# Designing a minibinder against a molybdopterin-binding oxidoreductase

The target is the oxidoreductase molybdopterin-binding domain-containing protein from the Brucella/Ochrobactrum group.

Target sequence: MIPRNSRHAILLTLVISTFTASFARAQYPALGLLKIETSTGKTLATYSSRELNSAFQTESYQTLTPWTANTERITFRGPALGAVLARHGLAQRAAVQLIAYDDFITEITQEEIRKYSPILAVERNCTKQDVERNTCAPGQQFRPLSMDEFGPVYLVWPFEKLPYNYVPGRNSIWVWFVVAIR

Starting binder: MRTYEVTAKNGKTYILDEDEIASLRQPFFIQFKENGQLPLEPEVFSPSAVIEVLAENPEFLEEFLEEYRARR

Predicted starting complex, target first:
Amino acid sequence: MIPRNSRHAILLTLVISTFTASFARAQYPALGLLKIETSTGKTLATYSSRELNSAFQTESYQTLTPWTANTERITFRGPALGAVLARHGLAQRAAVQLIAYDDFITEITQEEIRKYSPILAVERNCTKQDVERNTCAPGQQFRPLSMDEFGPVYLVWPFEKLPYNYVPGRNSIWVWFVVAIR
Amino acid sequence: MRTYEVTAKNGKTYILDEDEIASLRQPFFIQFKENGQLPLEPEVFSPSAVIEVLAENPEFLEEFLEEYRARR
Repeated sequence: MIPRNSRHAILLTLVISTFTASFARAQYPALGLLKIETSTGKTLATYSSRELNSAFQTESYQTLTPWTANTERITFRGPALGAVLARHGLAQRAAVQLIAYDDFITEITQEEIRKYSPILAVERNCTKQDVERNTCAPGQQFRPLSMDEFGPVYLVWPFEKLPYNYVPGRNSIWVWFVVAIR
Repeated sequence: MRTYEVTAKNGKTYILDEDEIASLRQPFFIQFKENGQLPLEPEVFSPSAVIEVLAENPEFLEEFLEEYRARR
């Protein structure tokens, strides 16, 4: 849902709050690290974005998200969420929580994970601009996600496989700045 | 499902779920980019930041909830 009403523009004059009661930042102070936890918050493993790419078989696919233009398709790369959960004995849980660095928390069911196989994206395809600006070397295929792209870790779904009403009805499942899974 | 409480300046309390918060963030993010306000800092669209804006704008919040809940 994208409102076109001009009165919504008033809400975009946000003043960045200097006081943030962010429990995620206190618990997960390093935005480049992903913790895998038990349901009670005990750490089972910690991965950097680079370690996610090396510790698991990575997947890639080109897709849209609710936060991109309808015509902008990005090829995301990272391990399947289901593979990460299975590695740590969490694949039998009915649901898991994804915790974002900004305190956003959502619940994702195992049924959704099994049916649609979302990825913990840590990279995206290089663009011509990336090469021109030396963010990518010539011939480089992928680069780390920037913070403006909801990296370092962004939960991405194969848009074309999802039920019709998932956008906007399940917009919470595209989790930005992922720092924990429990 | 996690819920978020908005105690607005009109004295009413609203309960939003995680999909409603996420859906509210979408138009704010798009306008943020169009206004050239990048780079994005994580706290800009935190649930707390969104809730603070909604608490000051209950008429907008009520309109959004009516439209959103009717369509999902």

Every structure here is predicted, and every effect comes from comparing modelled interfaces rather than from measurement.

## The first helix and the loops

The first design changes binder serine 23 to glycine, arginine 25 to lysine, leucine 40 to arginine and phenylalanine 60 to tyrosine. Computed binding drops sharply, so the starting binder remains the baseline. There, Ser23 hydrogen-bonds to target Pro168 and Asn171, Arg25 pairs with target Asp102, and Leu40 and Phe60 make largely hydrophobic contacts. The variant cannot be placed reliably, and no single change can be blamed.

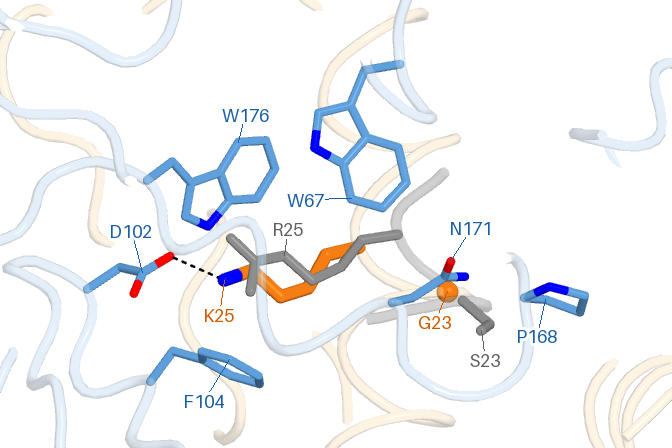
Arginine 25 to lysine and serine 23 to glycine, with old side chains gray, new ones orange, and target residues, including Asp102 and Asn171, blue. The close-ups each come from a single predicted structure, whose polar contacts are dashed; a bond that most other predictions lack is treated as absent in the text.

Shortening loop glutamate 41 to aspartate leaves predicted affinity about the same. Glu41 only grazes target Met147 and Asp41 has no lasting partner, so little seems to depend on it here. The baseline stays.

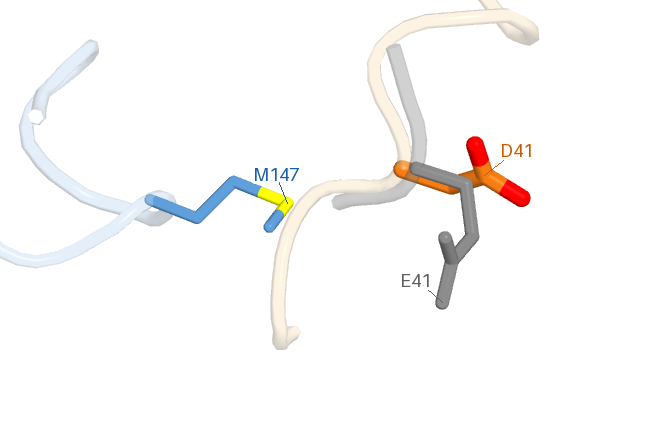
Glutamate 41 to aspartate beside target Met147.

With arginine 25 changed to glutamine in the first helix, the design is predicted to bind far worse. Arg25 forms a salt bridge with target Asp102 while lying against target Phe104 and Trp176. The shorter, neutral glutamine yields no dependable placement, which suggests that arginine's charge and reach anchor the helix.

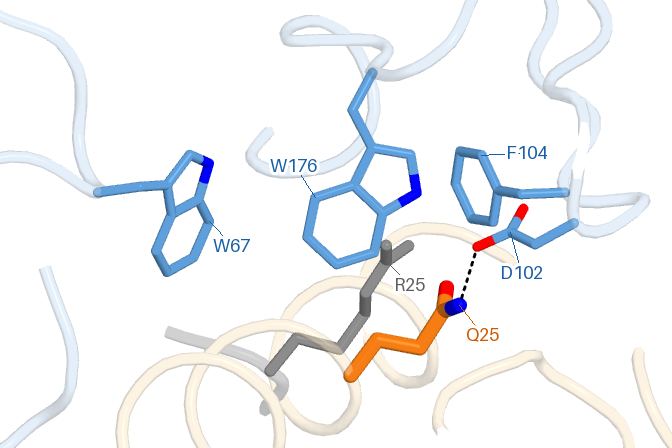
Arginine 25 to glutamine near target Asp102, Phe104 and Trp176.

Next, arginine 2 becomes tyrosine and aspartate 19 becomes histidine. The modelled interface deteriorates greatly. Tyr2 stays against target Ile105, trading a hydrogen bond to target Asp103 for one to Gln97. His19 loses the aspartate's salt bridge to target Arg170 and its bonds to the target backbone at Asn171 and Ser172. A small carboxylate probably suits that backbone better than a ring, though either change could contribute.

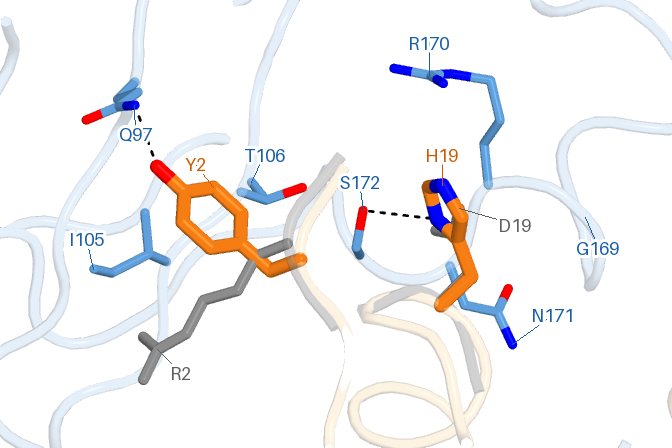
Aspartate 19 to histidine and arginine 2 to tyrosine, with target Gln97, Ile105, Arg170 and Ser172.

Changing glutamate 18 to arginine and serine 46 to asparagine is expected to give a much weaker binder. In the baseline, Glu18 hydrogen-bonds to target Thr106 and Glu107, and Ser46 sits against target Asp102. Charge reversal or added bulk may be responsible, but there is no trustworthy bound structure to inspect.

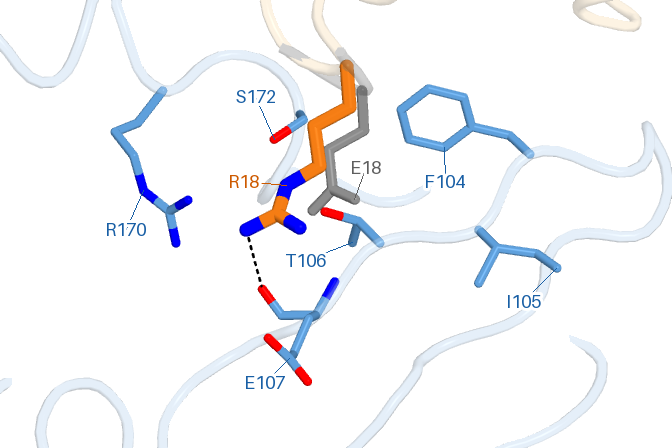
Glutamate 18 to arginine near target Thr106, Glu107 and Ser172.

The next design combines arginine 2 to lysine, arginine 25 to histidine, serine 46 to aspartate and asparagine 57 to glycine. Predicted affinity is far lower, and the binder's placement is uncertain. Target Asp102 loses its arginine partner and would gain an acidic neighbour at binder position 46, plausibly turning attraction into repulsion. Side chains that met target Ile105 and Leu11 are replaced too.

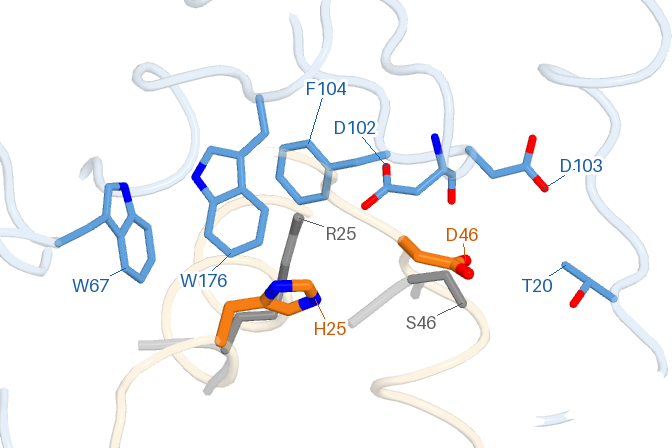
Arginine 25 to histidine and serine 46 to aspartate, overlaid on the baseline pose near target Asp102, Phe104 and Trp176.

## Across the three helices

When glutamine 26 becomes valine and proline 47 becomes asparagine, computed binding goes down. Val26 exchanges hydrogen bonds to target Pro66 and Asn171 for packing among target Trp67, Phe150 and Trp176. In the second helix, Asn47 only skims target Asp102, Asp103 and Phe104, where proline sat closely, and the binder shifts. Losing the proline's fit may outweigh any benefit from valine.

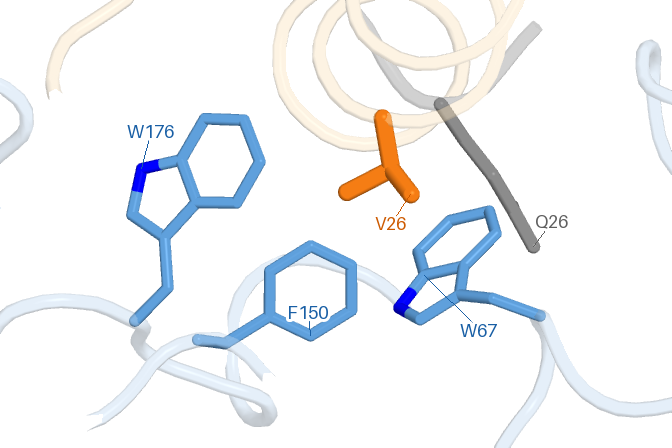
Glutamine 26 to valine among target Trp67, Phe150 and Trp176, with the old binder overlaid on the new pose.

Glutamate 67 to methionine, in the third helix, makes no appreciable difference to computed binding. Methionine rests against target Met1 and Ile2, whereas glutamate hardly reached Met1. Contact with a potentially mobile chain end may be worth little, and the change is not kept.

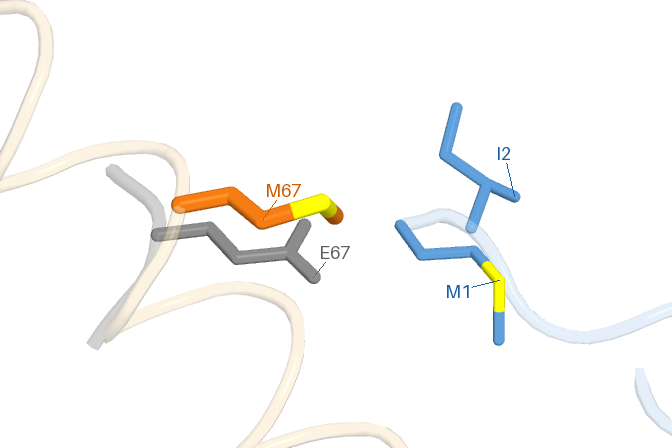
Glutamate 67 to methionine beside target Met1 and Ile2.

With glutamine 26 changed to phenylalanine and leucine 40 to isoleucine, the modelled interface improves, and this becomes the baseline. Phe26 gives up glutamine's hydrogen bonds but sets an aromatic ring against target Trp67. Ile40 loses leucine's contacts with target Asp148, Phe150 and Phe177, while binder Phe29 and Phe45 pick up Asp148 and Phe177, respectively. Aromatic packing is a plausible cause, although neither change is isolated. Binder Asp19 also loses its salt bridge, which therefore seems dispensable.

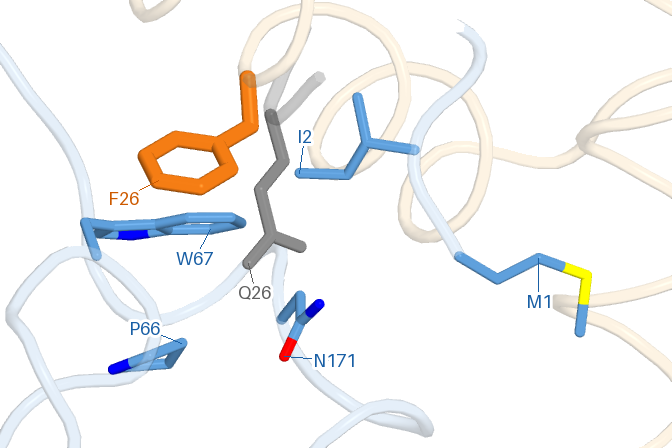
Glutamine 26 to phenylalanine near target Pro66, Trp67 and Asn171.

## The first helix and the loop that follows

Arginine 25 to isoleucine, paired with glutamate 43 to alanine, sends computed binding far down. No convincing complex emerges. The changes remove the salt bridges from binder Arg25 to target Asp102 and from binder Glu43 to the target's own Arg25. Judging from the earlier glutamine variant, losing the binder's arginine could be enough.

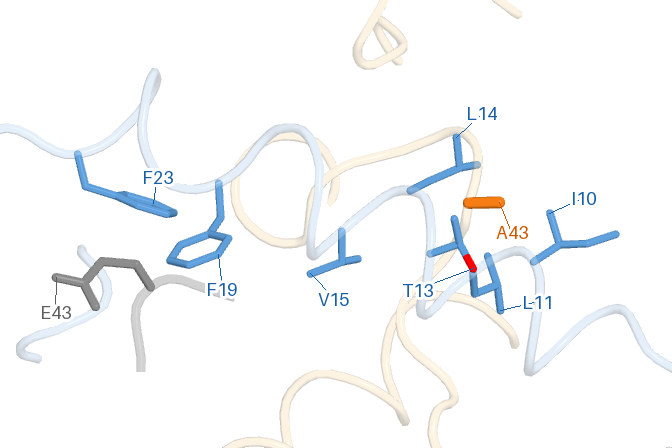
Glutamate 43 to alanine, overlaid on the baseline pose with target Leu14, Val15, Phe19 and Phe23.

Another design changes arginine 2 to leucine, aspartate 19 to serine, phenylalanine 29 to glutamine and glutamine 31 to valine. It is predicted to bind much worse. Ser19 bonds to the backbone of target Gly169 in place of aspartate's network with target Asn171 and Ser172, and Gln29 meets target Phe150 without an aromatic ring. These losses may outweigh the closer packing of Leu2 on target Ile105 and Val31 on target Leu12.

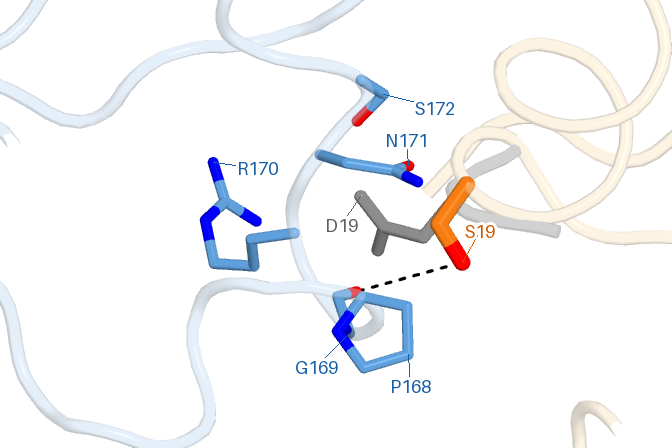
Aspartate 19 to serine beside target Gly169, Arg170, Asn171 and Ser172.

Next come isoleucine 21 to leucine, proline 27 to alanine, phenylalanine 28 to arginine and glutamate 41 to aspartate. Predicted affinity is higher, and all four enter the baseline. Leu21 keeps the contact with target Phe104, Ala27 gains one with target His8, and Arg28 gives up packing against target Leu11. Asp41 takes over the salt bridge to target Arg25 from binder Glu43. Removing a proline may let the helix form more regularly, but credit cannot be assigned, and Asp41 alone was neutral in the starting binder.

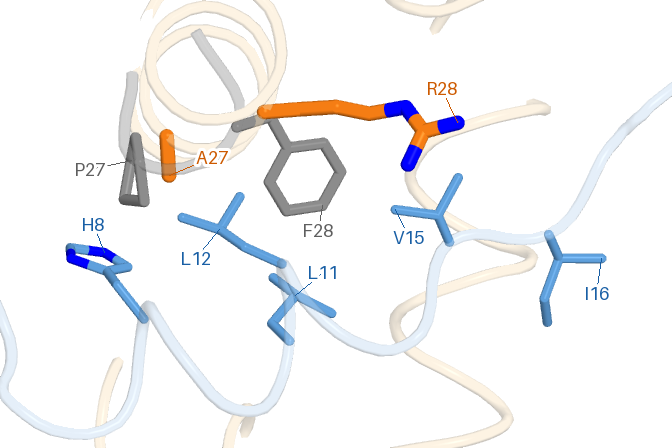
Phenylalanine 28 to arginine and proline 27 to alanine near target His8, Leu11 and Leu12.

On changing loop leucine 38 to lysine, the modelled interface deteriorates severely. Leu38 lies against target Asp148, so a positive charge might seem attractive, yet the variant finds no reliable position. Leucine's branched, nonpolar shape may help organize this loop, but the contacts do not explain so large an effect.

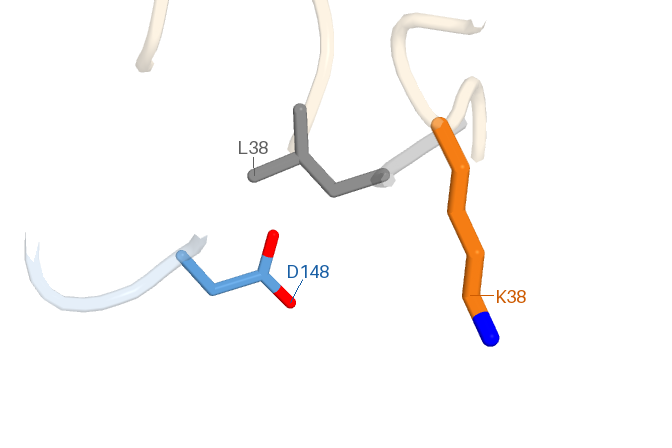
Leucine 38 to lysine, overlaid on the baseline pose beside target Asp148.

Leucine 38 to valine with phenylalanine 64 to tryptophan is expected to make a weaker binder. The shorter valine no longer reaches target Asp148, and Trp64 merely brushes target Pro3 from a position that had no stable partner. Length may matter at position 38 as well as hydrophobicity, though tryptophan could share the blame.

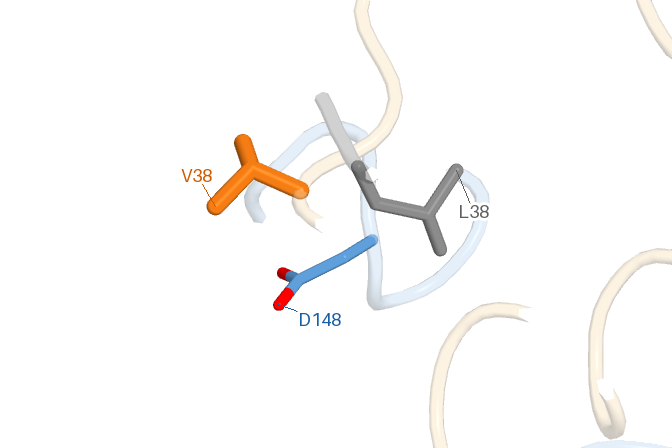
Leucine 38 to valine beside target Asp148.

## Along the first helix

Changing glutamate 18 to asparagine makes computed binding go up, and the baseline takes on Asn18. Like glutamate, it hydrogen-bonds to target Thr106, but it also bonds to the backbone of target Ile105 and rests against target Phe104. A short amide that both donates and accepts hydrogen bonds appears well suited to this strand. Elsewhere, binder Phe26 gains contact with target Trp174, and binder Lys33 bonds to the backbone of target Asp148.

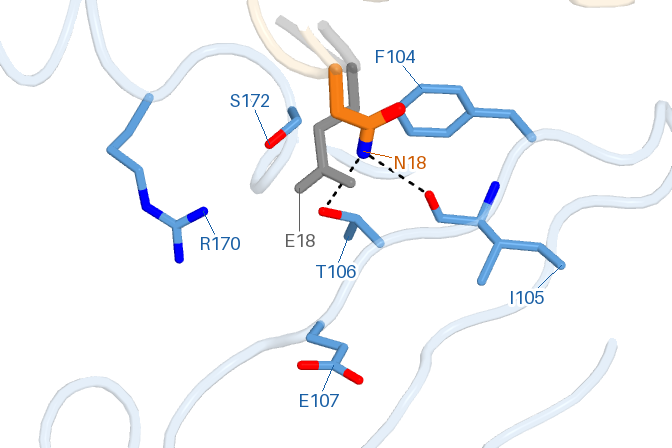
Glutamate 18 to asparagine near target Phe104, Ile105 and Thr106.

After phenylalanine 26 to isoleucine and glutamine 31 to lysine, predicted affinity is essentially unchanged, and the baseline holds. By now Phe26 sits among target Trp67, Phe150, Trp174 and Trp176, whereas Ile26 meets target Asn171 and Trp176. Lys31 loses glutamine's contacts with target His8, Leu11 and Leu12. The contacts do not explain this tolerance, but an aromatic ring at position 26 appears not to be essential.

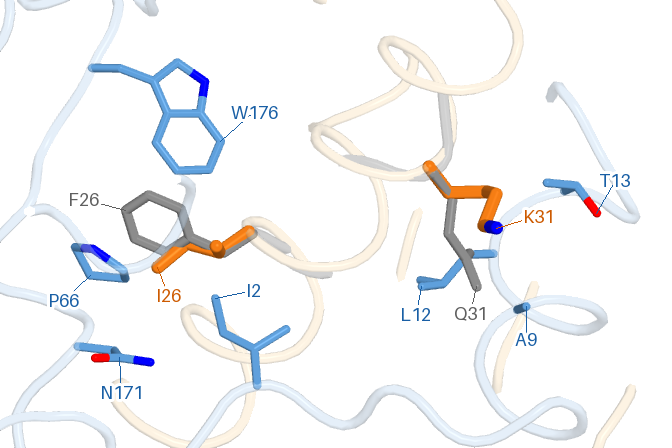
Phenylalanine 26 to isoleucine and glutamine 31 to lysine, with target Leu12, Asn171 and Trp176.

A design changing alanine 22 to glycine, phenylalanine 29 to glycine, isoleucine 30 to glutamate and glutamate 52 to aspartate is predicted to bind far worse. Gly22 scarcely reaches target Phe104, Gly29 loses the packing against target Asp148, Phe150 and Trp176, and Glu30 loosens the contact with target Trp67. Position 52 was already peripheral. The glycines remove nonpolar surface and probably destabilize the helix, which may be why binder Asp19 also loses its bonds to the target backbone.

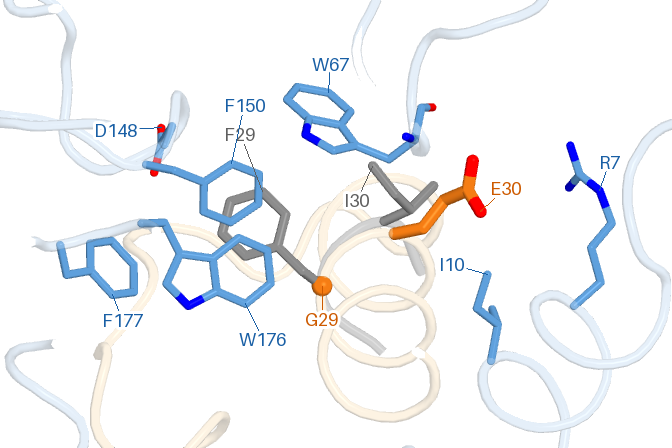
Phenylalanine 29 to glycine and isoleucine 30 to glutamate near target Trp67, Asp148, Phe150 and Trp176.

## The whole interface

The best design is the baseline carrying Asn18, Leu21, Phe26, Ala27, Arg28, Ile40 and Asp41. It is predicted to bind far better than the starting binder, and its interface is modelled with confidence.

Final binder: MRTYEVTAKNGKTYILDNDELASLRFARFIQFKENGQLPIDPEVFSPSAVIEVLAENPEFLEEFLEEYRARR

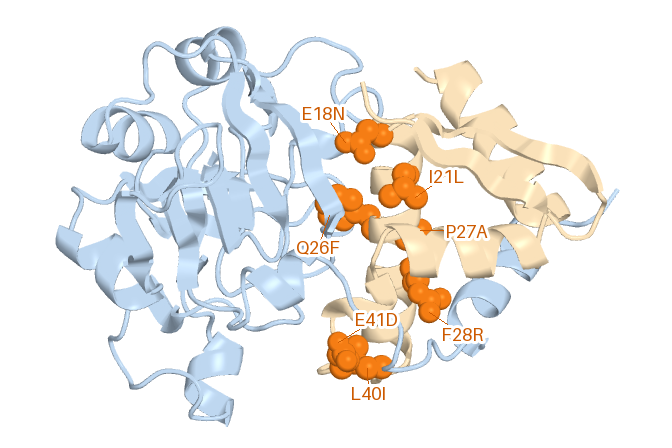
The final complex, with the target pale blue, the binder pale orange and side chains that differ from the start as orange spheres.

The predictions favor a binder whose first helix carries the interface. The clearest requirement is arginine at position 25, pairing with target Asp102 beside target Phe104 and Trp176; every design that replaces it is predicted to bind far worse. Short polar side chains suit positions 18 and 19: asparagine along the target strand at Ile105 and Thr106 and, on less direct evidence, aspartate against the target loop at Asn171 and Ser172.

Further along, the models prefer nonpolar side chains at binder positions 21, 22, 26, 29 and 30, facing the target's aromatic residues. Phenylalanine serves at 26 and 29, and isoleucine is tolerated at 26 in one combination. Beyond this helix, they favor leucine at 38 and, more tentatively, proline at 47.

The predictions argue against lysine at 38, and against combinations that put glycines in the first helix or disrupt its polar contacts at 18 and 19. Extra packing against the target's N-terminus brings no computed gain.